# A nanobody against a Burkholderiales response regulator

The starting design is a nanobody that lays its three CDR loops and part of its framework against a mostly helical surface. Its target comes from a Burkholderiales response regulator with CheY-like receiver, AAA-type ATPase and DNA-binding domains.

Target sequence: MLKRVMLIDDNDADLLYTRIVLERSGAAQEVLAFESARDALAALSARPGPDVDLILLDINMPGMNGFDFLRSYEQLPPAQRGQAVVVMLTSSPDPADRERAASFGSVKDYVVKPLDRDAARALLRLAPP

Starting nanobody: EVQLVESGGGLVQPGGSLTLSCAASGFTLSNAYPAWYRQAPGKKRELVAGVIEDDLTGYMDSVKGRFTISRDNAKNSVYLQMNSLRAEDTAVYYCAAGYIRGDRLAYWGQGTLVTVSS

Here is the predicted structure of the unmutated complex.
């Protein structure tokens, strides 16, 4: 079970759906949902920070999109990033978006919405040994 | 033709109850993630409750414990039971069908007004 998962997505239905799946599948103990990439970065920059295991990140968001988030996130000090990894959770099946996401060292997987129970349990493989 | 038709809105006193219904036609609701949204005057539309798979439901915090979403796949319908109603629950309530596997569907009903007033 992942201890703490952060969801970043401007779509409230997607946030609710993903929270339900993560909690009811037993994949995540605690879920932190943010409708704004900017607010998520602010939370990650706090001291003490939220100590998340995994970030589920959408691409298409107003203002700061998912790639803008990744660029800023990877500039955070290693202590603020901790052991967290990023998985893209997005409606885009575009290979170009997949390749661009993969260019970020923090990104470990790319999942096209919706997140189902099997995919949620598969995320457990990304927890640190 | 895809349609979602809401019914059951009306005027109710604080502490009262209402049941909203949403009948879907032109698509199979069991292949969708139905939800209820609401929009109060001067506010943005907000998600109230959603259901995924037959038995998994979720609610915004302000309605949790008071509202229950359910669906009847045989009738191609989704429902919202609203109990312990408060003035802040006053809004136009919309039925929506969300994601399905593969393609995202985004269909909305016309809305049904719920007024909670003394």
């Amino acid at each position: 079970m992942l201890k703490r998962v952060m969801l970043i997505d401007d779509n409230d239905a997607d946030l609710l759906y993903t929270r339900i799946v993560l909690e009811r599948s037993g994949a995540a103990q605690e879920v932190l949902a943010f409708e704004s990439a900017r607010d998520a970065l602010a939370a990650l920059s706090a001291r003490p920070g939220p100590d998340v295991d995994l970030i589920l990140l959408d691409i298409n968001m107003p203002g700061m999109n998912g790639f803008d988030f990744l660029r800023s996130y990877e500039q955070l000090p290693p202590a603020q990033r901790g052991q967290a990894v990023v998985v893209m959770l997005t409606s885009s099946p575009d290979p170009a978006d997949r390749e661009r996401a993969a260019s970020f060292g923090s990104v470990k997987d790319y999942v096209v919405k919706p997140l189902d129970r099997d995919a949620a349990r598969a995320l457990l493989r990304l927890a640190p040994p | 033709e895809v349609q979602l038709v809401e019914s059951g809105g009306g005027l109710v006193q604080p502490g009262g109850s209402l049941t909203l219904s949403c009948a879907a036609s032109g698509f199979t609701l069991s292949n969708a993630y139905p939800a209820w949204y609401r929009q109060a005057p001067g506010k943005k539309r907000e998600l109230v409750a959603g259901v995924i798979e037959d038995d998994l439901t979720g609610y915004m915090d302000s309605v949790k414990g008071r509202f229950t979403i359910s669906r009847d796949n045989a009738k191609n319908s989704v429902y919202l039971q609203m109990n312990s109603l408060r003035a802040e629950d006053t809004a136009v309530y919309y039925c929506a069908a969300g994601y399905i596997r593969g393609d995202r569907l985004a269909y909305w009903g016309q809305g049904t007004l719920v007024t909670v007033s003394s």

All structures, and all verdicts on whether a mutation helps binding, are computed rather than measured. Numbering runs sequentially along each chain, without an antibody scheme.

The binder's Y33 (CDR1) rests on target Y17 and P114. In CDR2, I52 meets target Y17 and I20, and L56 meets target I20 and R24. Y99 (CDR3) lies against target D14 and K113. From the framework, Y37 hydrogen-bonds to target D12, and L47 covers target D12 and L16. Each step mutates the parent sequence, meaning the best nanobody so far.

## CDR1 and the central helix

Step 1 makes Y33F, and the predicted effect is strongly positive. The pose shifts: the ring keeps target Y17 but trades P114 for A13 and L16. Binder I100 now reaches target Y17 and P114, and binder R104 also meets that tyrosine. Phenylalanine suits this nonpolar patch, though the gain may owe more to the new seating than to the missing hydroxyl itself. This becomes the parent sequence.

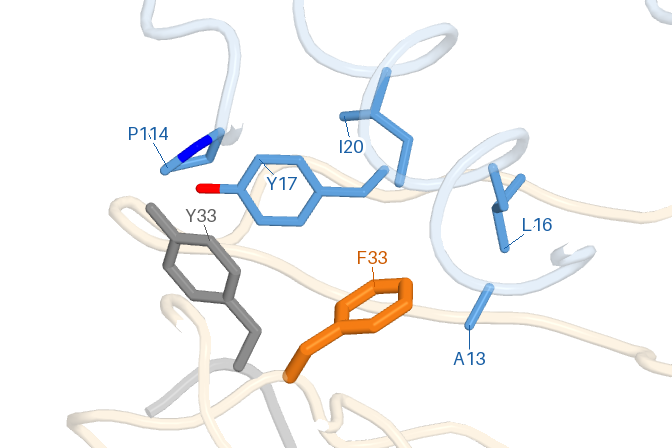
Y33F, with the old side chain gray, the new one orange, and target A13, L16, Y17, I20 and P114 blue. The close-ups each come from a single predicted structure, whose polar contacts are dashed; only those that persist from model to model count as bonds in the text.

## CDR2 and CDR3 on either flank

Step 2 combines D54Q and G58L, leaving the design far less likely to bind, by the model. In the parent sequence, D54 forms a salt bridge with target R117, and G58 grazes target L16 and I20. The variant cannot be placed reliably, so crowding by leucine is only a guess. Both mutations are dropped.

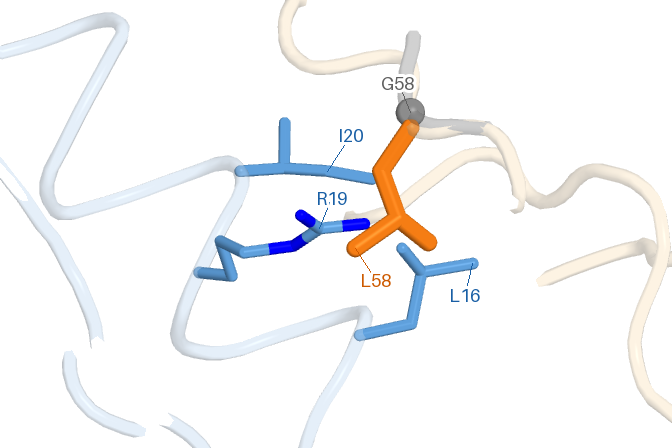
G58L laid onto the earlier pose, near target L16, R19 and I20.

Step 3, L56D with R101A, has a positive predicted effect. D56 stays against target R24 and adds a salt bridge to R117, while A101 touches target K113 as well as P114. Binder T57 gains a backbone hydrogen bond to target R24, as does binder G102 to target N11 and D14, although binder R104 lets go of target D14 and Y17. Removing a long cation beside a lysine may help CDR3 settle, but either mutation could be responsible. Both carry forward.

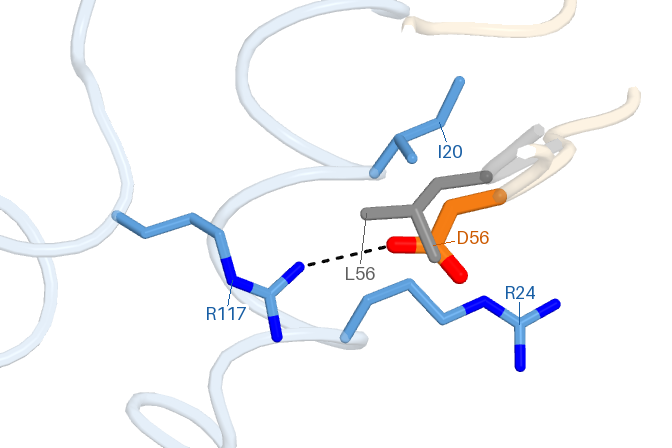
L56D with target I20, R24 and R117.

In step 4, G50V and R104Y have a strongly negative predicted effect and are discarded. Beforehand, G50 only brushes target L16 and I20, and R104 brushes target N11. No dependable pose emerges afterward, so contacts cannot show which mutation hurts.

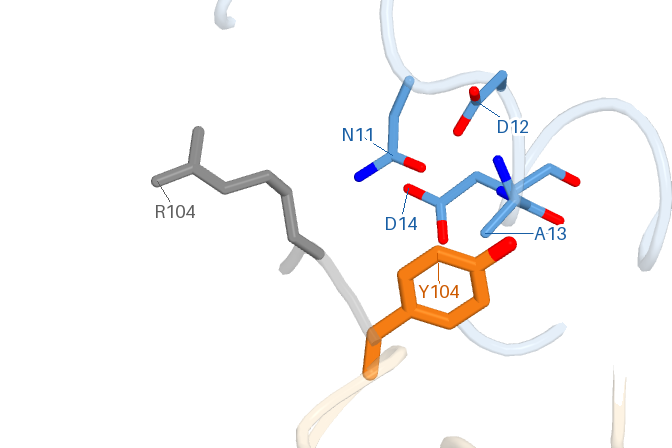
R104Y superimposed on the earlier pose, near target N11, D12, A13 and D14.

## In and around CDR1

Step 5 introduces P34V and L105M, and the model finds binding more likely. Position 34 has no consistent target contact before or after, and M105 touches target A13 more lightly than leucine does. Binder F33 loses target L16, and binder G102 its bond to target N11. These contacts do not explain the gain. Both mutations join the parent sequence.

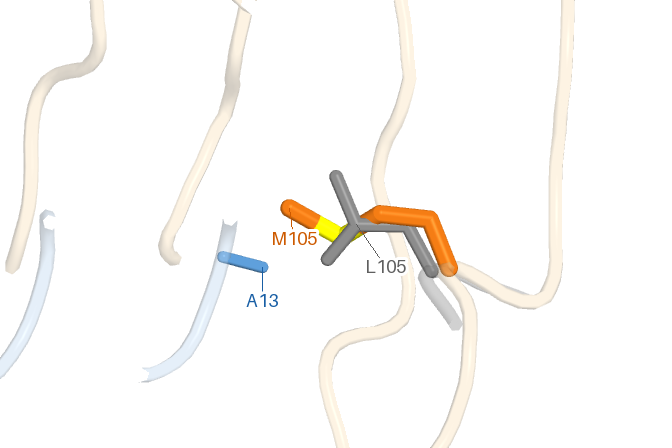
L105M beside target A13.

Step 6 pairs F33Y with Y59H, and the prediction is essentially unchanged. Y33 keeps the ring's contacts with target A13 and Y17 and adds hydrogen bonds to their backbone, while position 59 skims target L16 either way. The hydroxyl thus seems tolerable in this setting. The parent sequence stays.

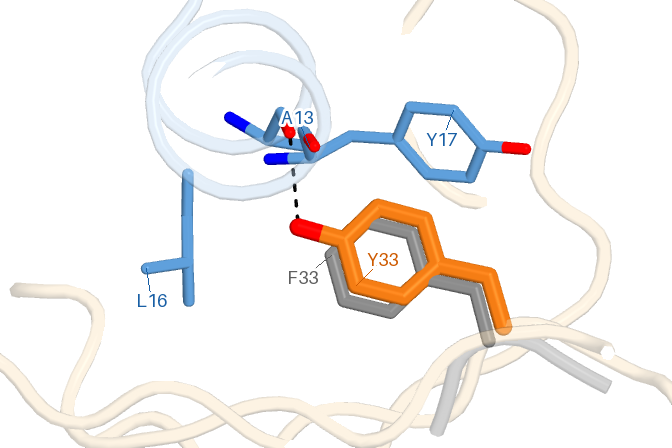
F33Y with target A13, L16 and Y17.

## The basic edge and the neighboring helix face

With D56E and A101I in step 7, the predicted effect is negative. E56 keeps aspartate's contacts and adds a salt bridge to target R24, I101 still meets target K113 and P114, and binder F33 regains target L16. The contacts offer no clear cause, though the larger side chains may fit less comfortably. Neither is kept.

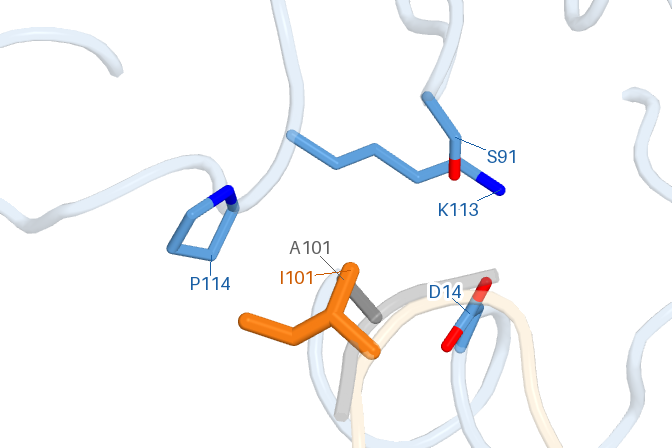
A101I among target D14, S91, K113 and P114.

Step 8, I52F with G102T, makes modelled binding less likely and is set aside. F52 keeps target Y17 but exchanges I20 for L16, and binder F33 and E53 both lose their hold on that tyrosine. T102 gives up glycine's backbone hydrogen bond to target D14. Binder A101 picks up that bond and binder I100 reaches target A13 and Y17, apparently without compensating. Added bulk at either site may displace neighbors.

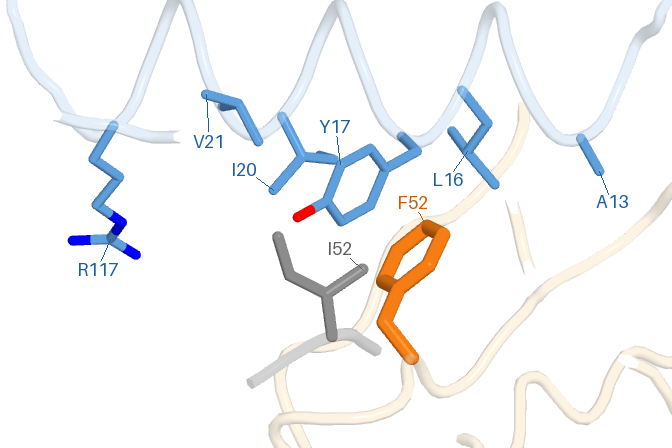
I52F with target residues including L16, Y17 and I20.

Step 9 brings D56S and Y99V, with a negative predicted effect. S56 replaces the salt bridge to target R117 with a hydrogen bond to R24. Binder Y99 spans target A13, D14 and Y17 and hydrogen-bonds to D14, whereas valine holds none of them, although binder I100 gains target Y17 and P114. Valine is probably too short for the job. The parent sequence stands.

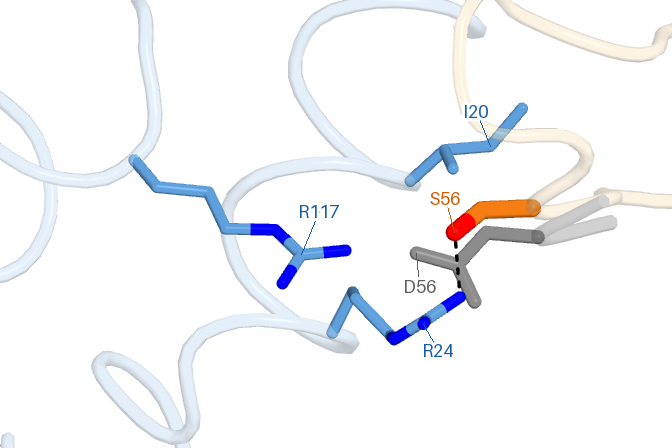
D56S near target I20, R24 and R117.

In step 10, D54S and D56S leave the design about as likely to bind, by the model, and are not adopted. Both salt bridges to target R117 vanish, while S56 still leans on target R24. The bridges therefore look dispensable, which points toward Y99V as the trouble in step 9.

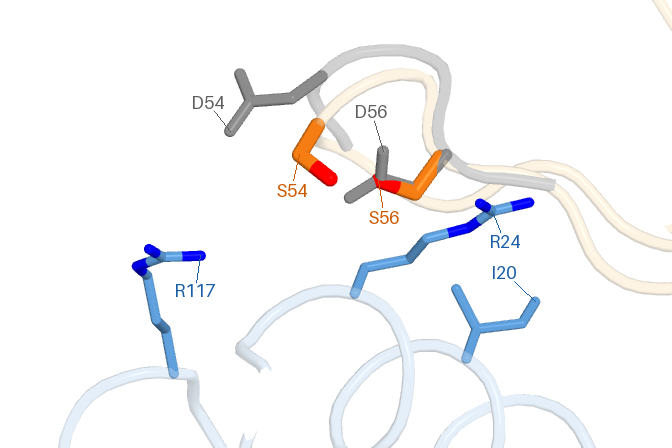
D54S and D56S with target I20, R24 and R117.

## CDR3 around target D14

Step 11 makes Y99D and D103G, and the predicted effect is negative. D99 loses all of tyrosine's contacts, and G103 lacks the backbone hydrogen bond to target N11. Binder A101 also leaves target K113 and P114, and binder G102 releases target D14, suggesting that the whole loop loosens. Neither mutation is retained.

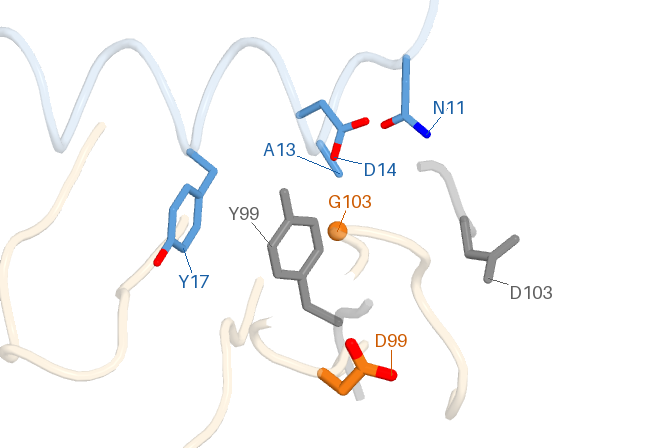
Y99D and D103G with target N11, A13, D14 and Y17.

After Y99E and G102T in step 12, the model rates binding less likely. E99 finds no stable contact, and T102 only skims target N11 and D14, without glycine's hydrogen bond. Target P114 passes from binder A101 to I100. An acid may be unwelcome near target D14, but the missing ring is what this variant shares with Y99V. The parent sequence remains.

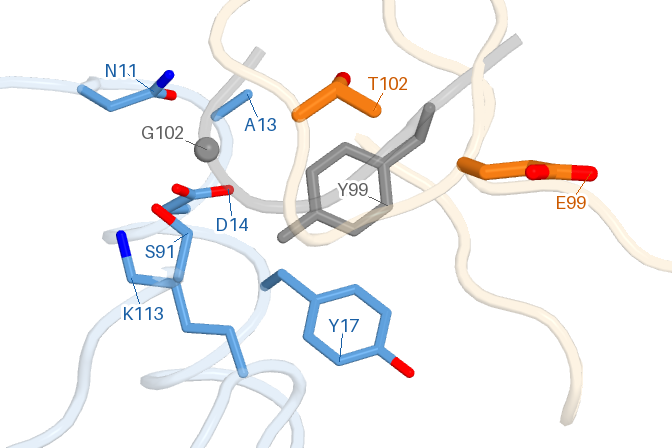
Y99E and G102T with target residues including N11, A13, D14 and Y17.

## The hydrophobic center and its borders

Step 13 tests G50I alone, with a strongly negative predicted effect. Where glycine hardly reaches the helix, isoleucine presses on target L16, Y17 and I20. Binder D56 gains target I20 and binder M60 gains target D12, but binder F33 loses target A13, and binder Y37 loses both its packing and its hydrogen bond with target D12. A side chain here probably wedges the nanobody out of position, which would also fit G50V in step 4. Glycine stays.

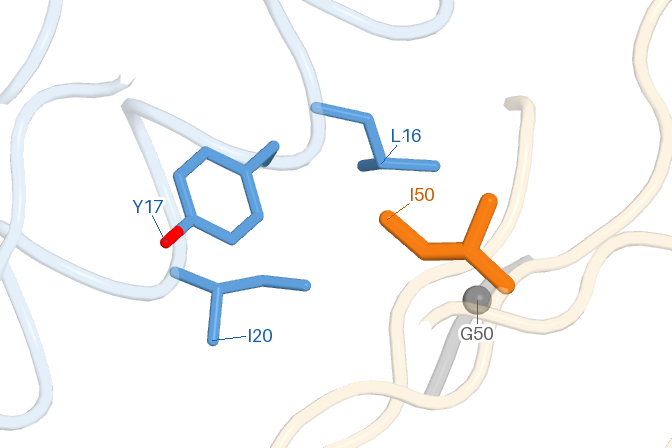
G50I against target L16, Y17 and I20.

Step 14, F33I with M105R, yields a design far less likely to bind, by the model. I33 keeps target Y17 but not A13, and R105 loses methionine's light touch on that alanine. Binder Y99 also leaves it, while binder G102 and D103 lose their backbone bonds to target D14 and N11. Either the lost ring or the new charge could unsettle CDR3, and both mutations are dropped.

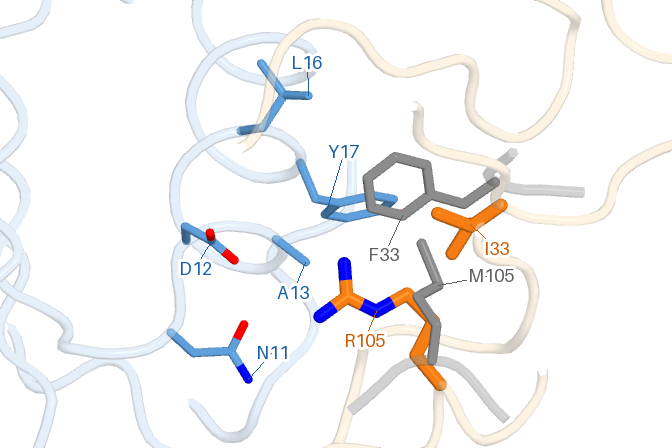
F33I and M105R with target N11, D12, A13, L16 and Y17.

Step 15 applies D56L and A101R, and the predicted effect is negative, mirroring step 3. L56 keeps target R24 but cannot form the salt bridge to R117. R101 retains alanine's contacts and hydrogen-bonds to the backbone of target K113, and binder F33 regains target L16. Since the bridge seems dispensable, the likelier costs are a greasy residue at 56 or a bulky cation at 101. The parent sequence is unchanged.

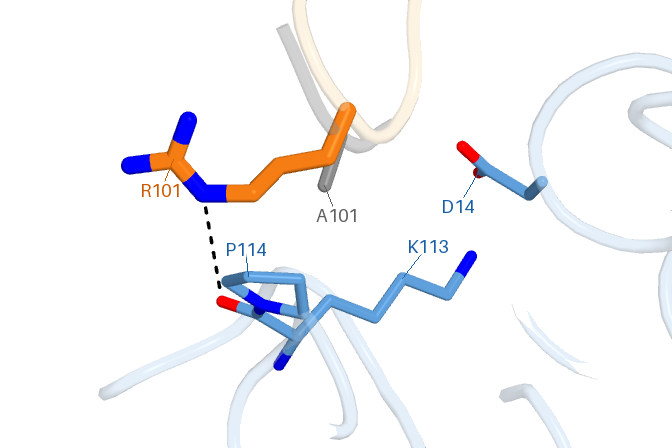
A101R beside target D14, K113 and P114.

In step 16, I52V and Y99M make modelled binding less likely and are not kept. V52 preserves the contacts with target Y17 and I20, but M99 holds none of tyrosine's. Binder Y37 loses its packing against target D12, binder A101 loses target K113, and binder G102 its bond to target D14. The lost ring is the likelier cause, though it is not isolated.

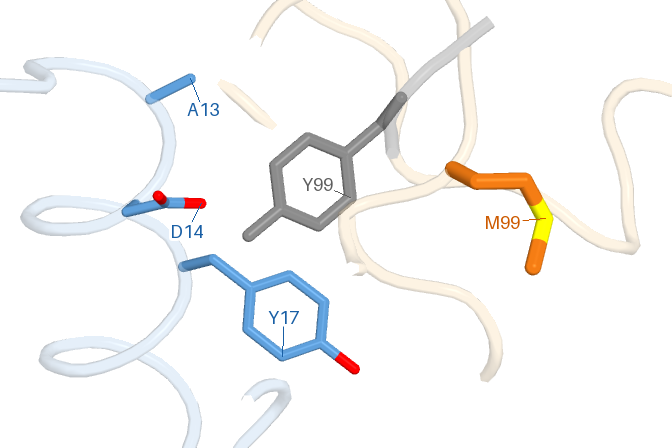
Y99M with target A13, D14 and Y17.

## The whole interface

The best design comes from step 5 and carries Y33F, P34V, L56D, R101A and L105M. By the model, it is far more likely to bind than the start, and its interface is confidently predicted.

Final nanobody: EVQLVESGGGLVQPGGSLTLSCAASGFTLSNAFVAWYRQAPGKKRELVAGVIEDDDTGYMDSVKGRFTISRDNAKNSVYLQMNSLRAEDTAVYYCAAGYIAGDRMAYWGQGTLVTVSS

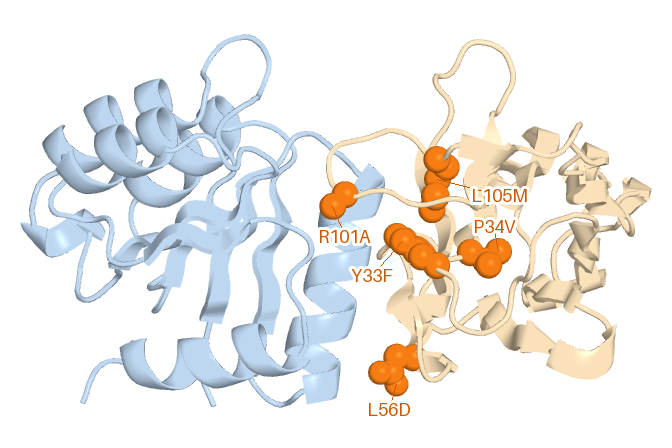
The final complex, with the target pale blue, the binder pale orange and side chains that differ from the start as orange spheres.

The predictions favor an aromatic ring at binder position 33 against target A13 and Y17, and an aliphatic residue such as isoleucine at 52 against target Y17 and I20. They also favor tyrosine at 99 reaching target D14, although every replacement there comes with a second mutation. A small A101 and G102 appear to let CDR3 lie close, with backbone bonds to target N11 and D14. Binder E53 hydrogen-bonds to target Y17, and framework Y37, L47 and D61 hold target D12, L16 and R19, but these positions are never varied.

Near target R24 and R117, short polar side chains seem sufficient, with or without salt bridges. Above all, the predictions argue against bulk at binder position 50. Paired mutations also caution against enlarging 58, 101 or 102, or removing the ring at 33 or 99.